# Nanobody design against a Halalkalibacter WYL domain

The target is a WYL domain-containing protein from Halalkalibacter, possibly a single domain of it. The site lies mostly on beta strands and the adjoining loops, and the binder is a 123-residue nanobody. All structures and binding outcomes here come from computational prediction, not from measurement.

Target sequence: MEQLLKNSIKEKRMLEMIYQAADGSLSQRIVRIKTFNELHVVAYCYERKGFRMFRLDRILSVQYVRGNREKQVY

Starting nanobody: QVQLQESGGGLVQAGGSLRLSCTASGRTSSINAAGWFRQAPGKEREFVATVFLLIGDTDYADSVKGRFTISRDNAKNTVYLQMNSLKPEDTAVYYCAASREGAERRAPSWDYWGQGTQVTVSS

This is the structural model for those sequences.
Amino acid sequence: MEQLLKNSIKEKRMLEMIYQAADGSLSQRIVRIKTFNELHVVAYCYERKGFRMFRLDRILSVQYVRGNREKQVY
Amino acid sequence: QVQLQESGGGLVQAGGSLRLSCTASGRTSSINAAGWFRQAPGKEREFVATVFLLIGDTDYADSVKGRFTISRDNAKNTVYLQMNSLKPEDTAVYYCAASREGAERRAPSWDYWGQGTQVTVSS
């Protein structure tokens, strides 16, 4: 995961993120990663039109929005 | 519940500097982001700057980039706005805001607000 986050910042690419909130609920988000450390990620959420902080240990999956033929249009 | 108290506003000559402070009390451990907004007479409240308190990431309105700096002192539950090279256009009531979740540029998205502090920049 860490290497993909680094590459996405470098390449300025959007990611599809599956995130588990503190209450256990899952969400899918289209984001652009701004920065991260060992514990947290700051990303722009296109649906919310704002930056949010995510716990790294609650990110279930990330993948590029484009270049995967199985991905849906966001 | 969280309460926010601004201080540091006042009258300053164009080109001058001011530092605003915002101190939080109450259940402050629930706060992930803090920010500053401003409102001039007859205008909507506009975004100025934000900071994520744990990671330190910041964001600024284009009109203040390079002149204003947001910072935090987590031990004192305080956020600062250092305003340099002030212009008459910066005249407004400045509001501190706090959010449990995100740092959006849209004012209605913020959970807690201070009462505001007046900043007046004379030419």

Numbering runs sequentially along each chain, without an antibody scheme. Each step mutates the incumbent, the best design so far. The first incumbent is the starting nanobody, which has no reliably predicted binding mode.

1. F52I, in CDR2, scores below the starting design. An aromatic ring gives way to a smaller, branched side chain, but neither version docks convincingly, so contacts cannot explain the difference.

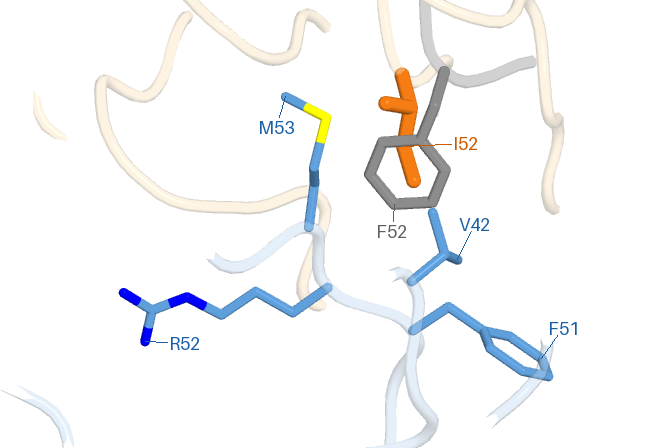
F52I with target Val42, Phe51, Arg52 and Met53; close-ups show old side chains in gray, new ones in orange and target residues in blue. In every panel, a dashed line is a polar contact in that particular model; the discussion ignores those that don't recur across predictions.

2. I55T/E104D is predicted to be damaging. It makes a CDR2 side chain more polar and shortens a CDR3 acid. With the placement still uncertain, neither change can be tied to a contact.

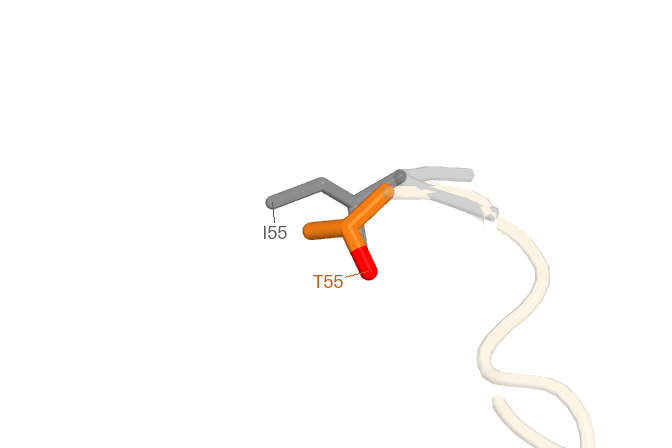
I55T, with the old binder superposed on the variant's model and no target residue near enough to draw.

3. F52S/D59E is expected to give a weaker binder. CDR2 loses a ring and gains a longer acid, and again there is no dependable interface to interpret.

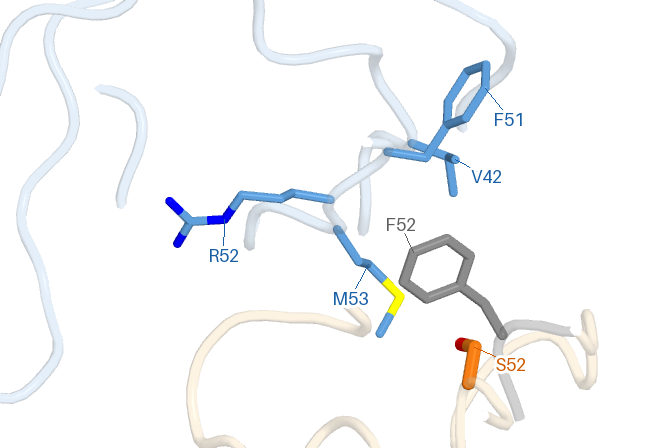
F52S with target Val42, Phe51, Arg52 and Met53.

4. D59I scores about level with the starting design, which remains the incumbent. Both lack a settled pose, so this says little about what position 59 needs in a complex.

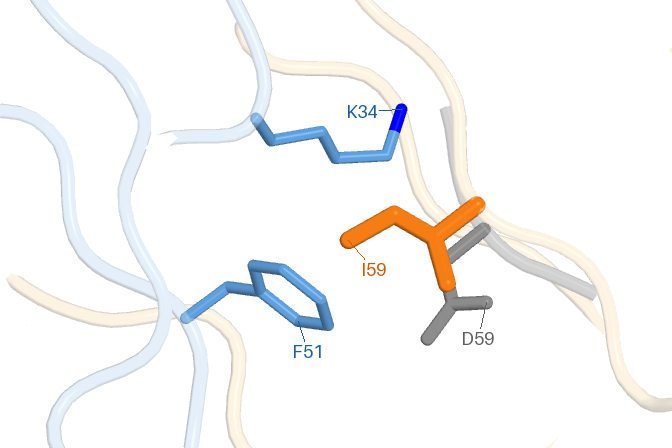
D59I with target Lys34 and Phe51.

5. L54F/A103G is predicted to be advantageous and becomes the incumbent. A credible pose now appears, with CDR2 Phe54 against target His40 and CDR3 Gly103 just grazing target Phe51 and Arg52. The ring may offer better packing, or glycine may let the loop settle; their contributions cannot be separated.

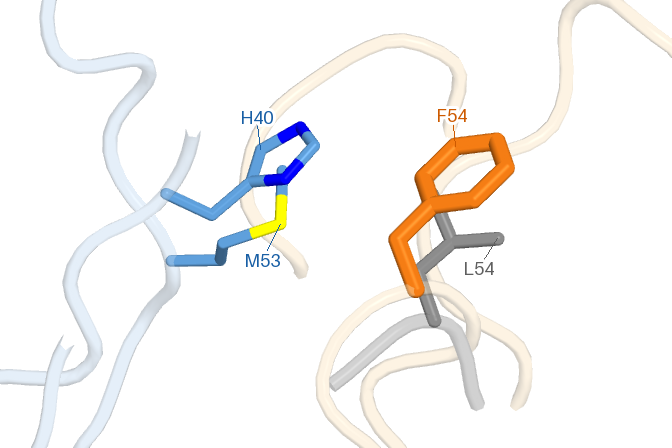
L54F with target His40 and Met53.

6. I55N/R106D scores far below the incumbent, and the pose becomes unreliable. Binder Ile55 had rested on target Thr35, Phe36, Asn37 and Val42, a patch that polar asparagine may fill poorly. Binder Arg106 had packed against target Arg48 despite their like charges. An acid there looks attractive on paper, but any benefit is invisible in this pair.

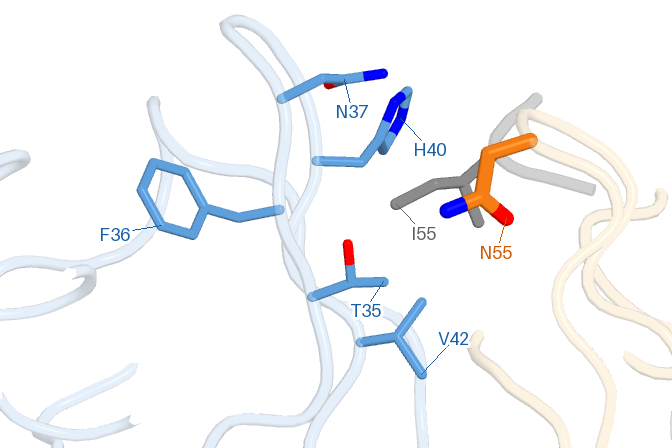
I55N with target Thr35, Phe36, Asn37, His40 and Val42.

7. I55L/D57T is predicted to destabilize the complex, leaving no well-defined pose. Leucine keeps position 55 hydrophobic but changes its shape, while threonine removes the charge behind the salt bridge from binder Asp57 to target Lys34. Either could be responsible.

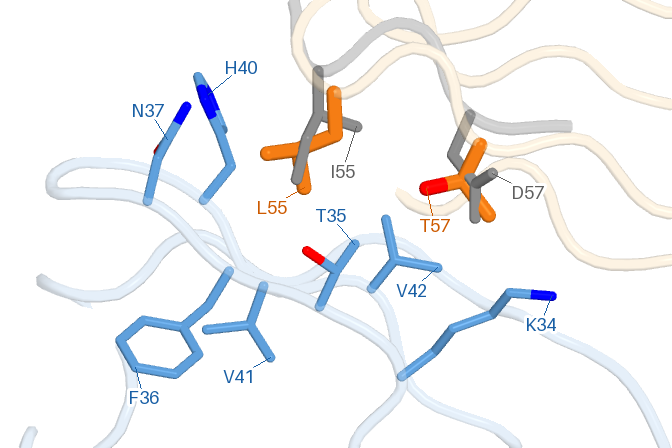
I55L/D57T with target Lys34, Thr35, Phe36, Asn37, His40, Val41 and Val42.

8. F54V/R105P is expected to bind much more weakly, and no longer docks with confidence. Binder Phe54 had touched target His40, and binder Arg105 had lain on target Gly50. Valine has less reach, and proline restricts the CDR3 backbone, so both are plausible causes.

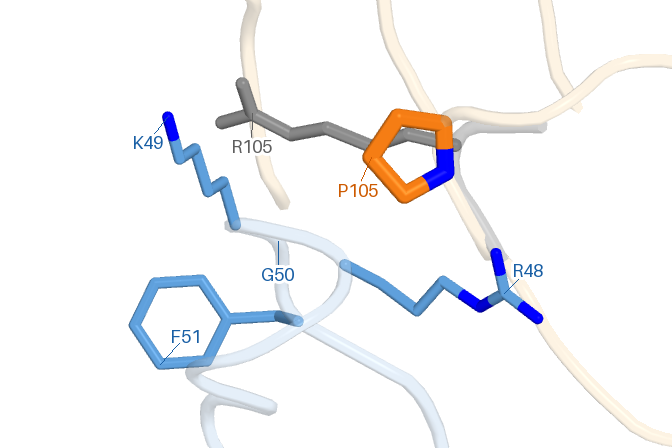
R105P, with the variant superposed on the earlier pose, beside target Arg48, Lys49, Gly50 and Phe51.

9. N32V/D59L scores below the incumbent. CDR1 Val32 meets target Met53 as asparagine did. Leu59 packs against target Lys34 and Phe51 but cannot make the aspartate's hydrogen bond to the Phe51 backbone. Binder Phe54 gains contact with Met53, while binder Phe52 leaves target Arg52, and binder Glu101 loses its hydrogen bond to the Ala22 backbone and its salt bridge to Arg58. The added packing apparently does not repay these losses.

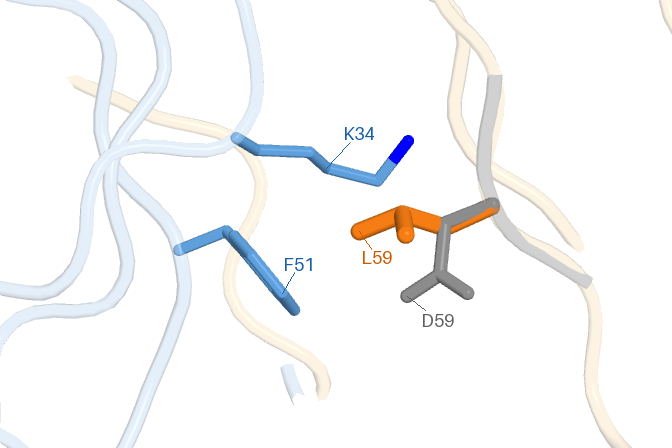
D59L, with the old binder superposed on the new pose, beside target Lys34 and Phe51.

10. D57S/G102R is predicted to be damaging, and the placement turns uncertain. Serine gives up the salt bridge to target Lys34. Binder Gly102 had formed a backbone-to-backbone hydrogen bond with target Met53, a close approach that may leave no room for arginine.

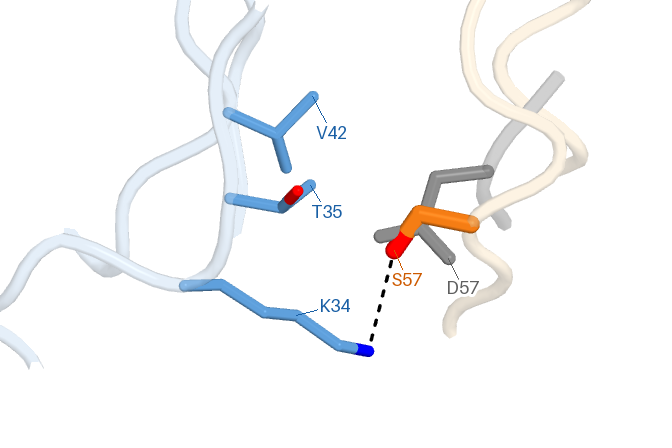
D57S with target Lys34, Thr35 and Val42.

11. With G103E/R105S, the design scores far below the incumbent and has no trustworthy pose. Glutamate adds bulk where glycine only brushed target Phe51 and Arg52, and serine removes most of the side chain that covered target Gly50. Crowding, lost packing or an altered loop shape could each account for this.

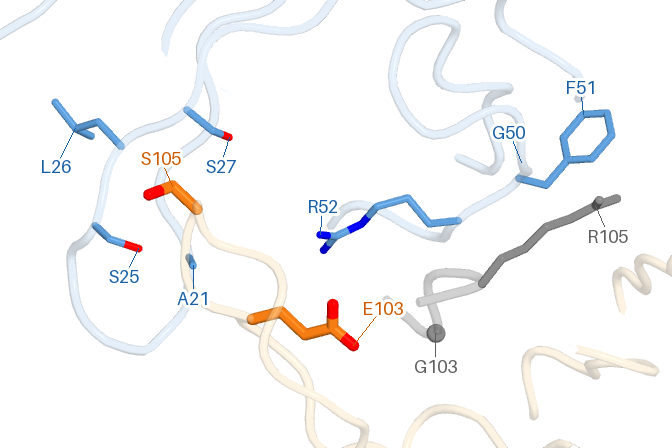
G103E/R105S, superposed on the earlier pose, with target Ala21, Ser25, Leu26, Ser27, Gly50, Phe51 and Arg52.

12. N32E is predicted to stabilize the complex and joins L54F/A103G in the incumbent. Glu32 keeps the contact with target Met53, and the new contacts arise in CDR2: Phe54 makes a backbone hydrogen bond to target Asn37, and both Phe54 and Ile55 reach Met53. An acid may suit the neighborhood of target Arg55, although no salt bridge is seen. As the only mutation, N32E earns the credit, perhaps by helping CDR2 seat itself.

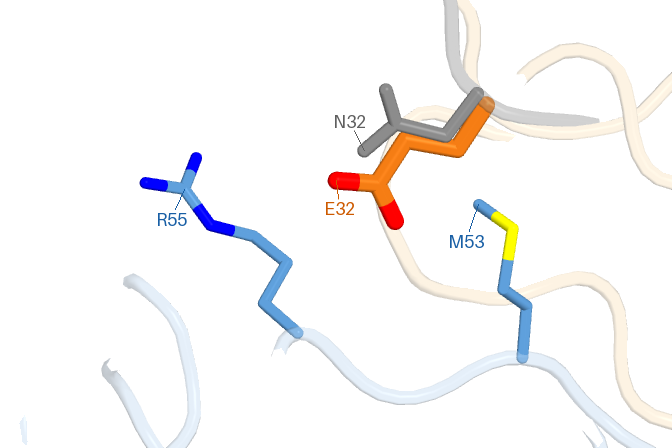
N32E with target Met53 and Arg55.

13. F54T/G102F is predicted to be severely damaging, and no clear binding mode survives. Threonine offers less surface to target His40 and Met53, while phenylalanine puts a large ring where binder Gly102 paired with the Met53 backbone. Crowding at 102 would fit step 10, but neither step isolates it.

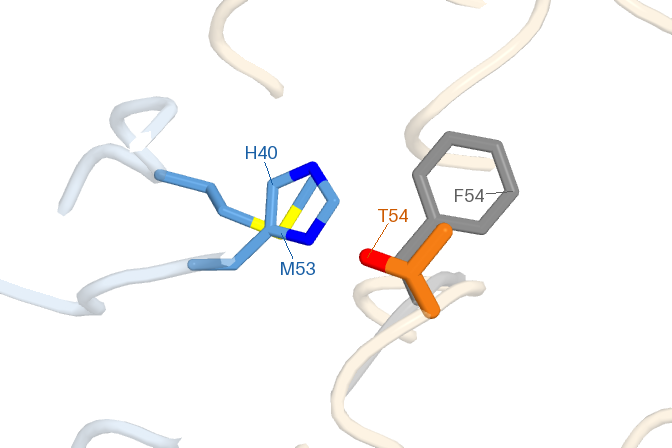
F54T with target His40 and Met53.

14. D57S/E104D scores far below the incumbent. Ser57 hydrogen-bonds to target Lys34 and touches Val42, in place of a salt bridge and packing on Lys34 and Thr35. Binder Glu104 had bridged to target Arg29, Arg48 and Arg52, whereas the shorter aspartate reaches only Arg48. Binder Phe54 also loses Asn37 and Met53. Reach as well as charge seems to matter in this arginine cluster.

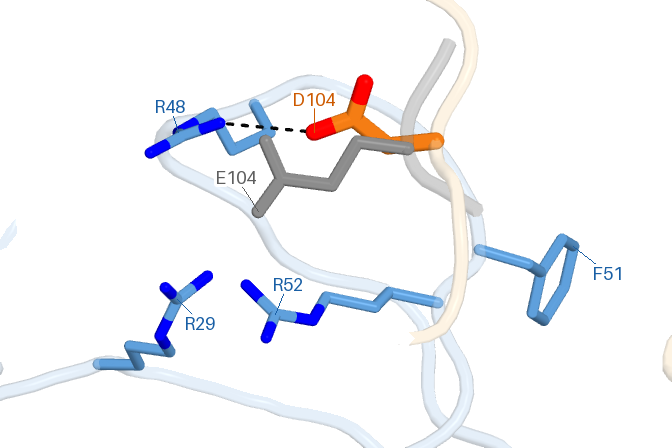
E104D with target Arg29, Arg48, Phe51 and Arg52.

15. A much weaker binder is expected from F52Q/D59V, which cannot be placed with confidence. Binder Phe52 had nestled among target Val42, Phe51, Arg52 and Met53, a largely nonpolar surface probably better suited to a ring than an amide. Valine also removes Asp59's hydrogen bond to the target Phe51 backbone.

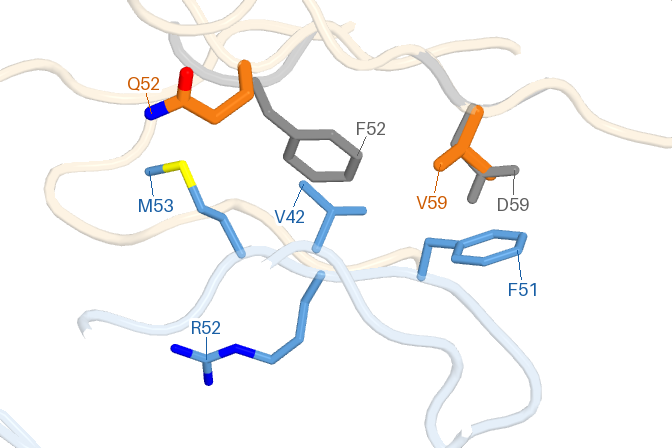
F52Q/D59V, superposed on the earlier pose, with target Val42, Phe51, Arg52 and Met53.

16. F54Q/R106Q scores above the incumbent, and both mutations are carried forward. Gln54 preserves the backbone hydrogen bond to target Asn37 and the packing on His40 and Met53, so a ring is not required. Gln106 replaces a like-charge encounter with target Arg48 by packing against it and hydrogen-bonding to its backbone. Binder Ile55 loses target Thr35. Relief of repulsion is a plausible source of the gain, though Gln106 is never tested alone.

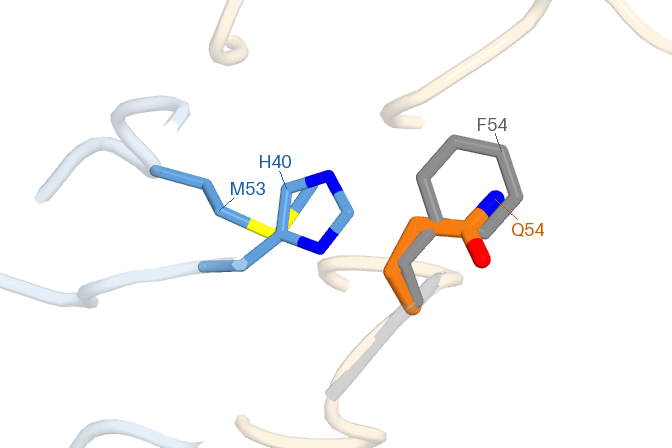
F54Q with target His40 and Met53.

17. D57S/E104D, applied to this new incumbent, is predicted to destabilize the complex. Ser57 again trades the salt bridge to target Lys34 for a hydrogen bond and a Val42 contact, and Asp104 keeps its bridge to Arg48 but not to Arg29 or Arg52. The penalty is smaller than in step 14, possibly because position 54 holds its contacts this time.

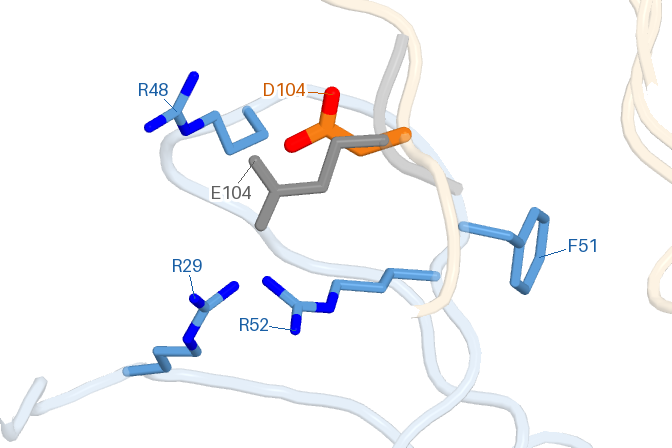
E104D with target Arg29, Arg48, Phe51 and Arg52.

18. W110Y, in CDR3, is predicted to be tolerated, scoring about the same, and the incumbent stays. Neither aromatic side chain touches the target consistently. Binder Glu101 gains packing on target Ala22, to no evident benefit.

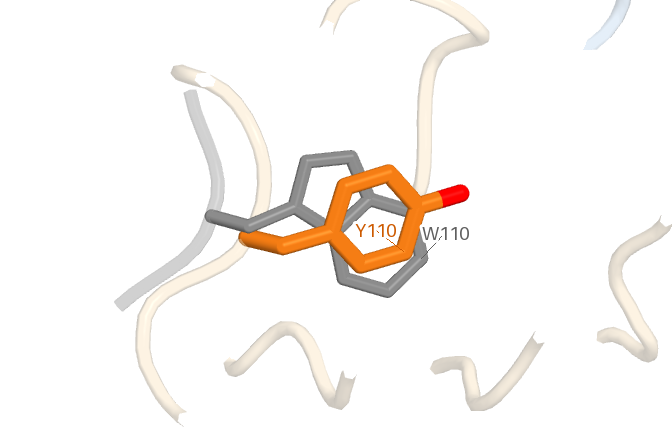
W110Y, with no target residue near enough to draw.

19. E101D/G102N scores far below the incumbent and loses its defined pose. Binder Glu101 had packed on target Ala21, hydrogen-bonded to the Ala22 backbone and formed salt bridges with Arg52 and Arg58. Aspartate may be too short for this network, and asparagine may disturb the backbone pairing of position 102 with target Met53.

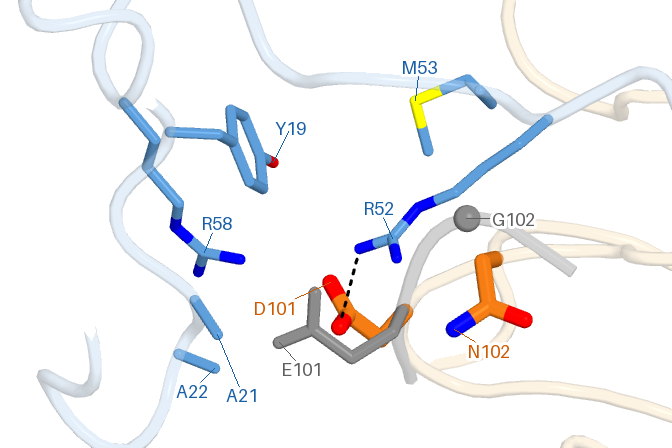
E101D/G102N with target Tyr19, Ala21, Ala22, Arg52, Met53 and Arg58.

The best design is the incumbent from step 16, N32E/L54Q/A103G/R106Q relative to the start. It scores far above the starting nanobody, and its predicted interface is moderately confident.

Final nanobody: QVQLQESGGGLVQAGGSLRLSCTASGRTSSIEAAGWFRQAPGKEREFVATVFLQIGDTDYADSVKGRFTISRDNAKNTVYLQMNSLKPEDTAVYYCAASREGGERQAPSWDYWGQGTQVTVSS

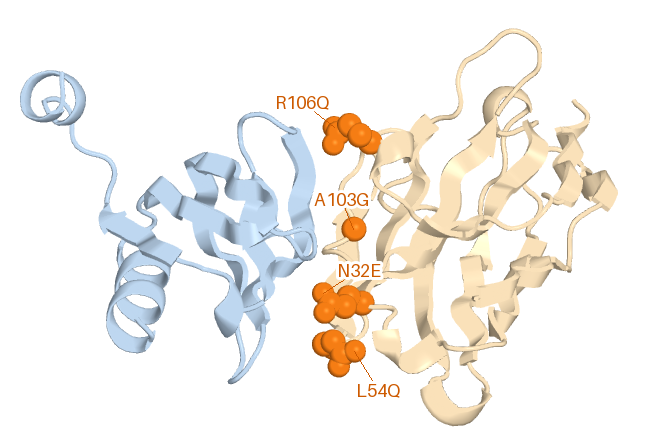
The final complex, with the target in pale blue, the binder in pale orange and side chains that differ from the start as orange spheres.

## What the predictions favor

On the target's basic residues, the predictions favor acids with enough reach: binder Glu101 for Arg52 and Arg58, Glu104 for Arg29, Arg48 and Arg52, and Asp57 for Lys34. Binder Glu32 is favored beside target Met53 and Arg55, and neutral Gln106 appears to suit Arg48.

The nonpolar patch around target Val42 and Met53 is served by aromatic Phe52 and branched Ile55. Binder position 54 accepts phenylalanine or glutamine against target His40 and Met53. Binder Asp59 and Gly102 bond to the target backbone at Phe51 and Met53, with Gly103 keeping the loop slim and Arg105 covering target Gly50.

The changes to avoid are shortening or neutralizing the interface acids, adding bulk at 102 or 103, and putting small or polar residues at 52 or 55. Most of this evidence comes from paired mutations, so the preferences at individual positions remain inferences.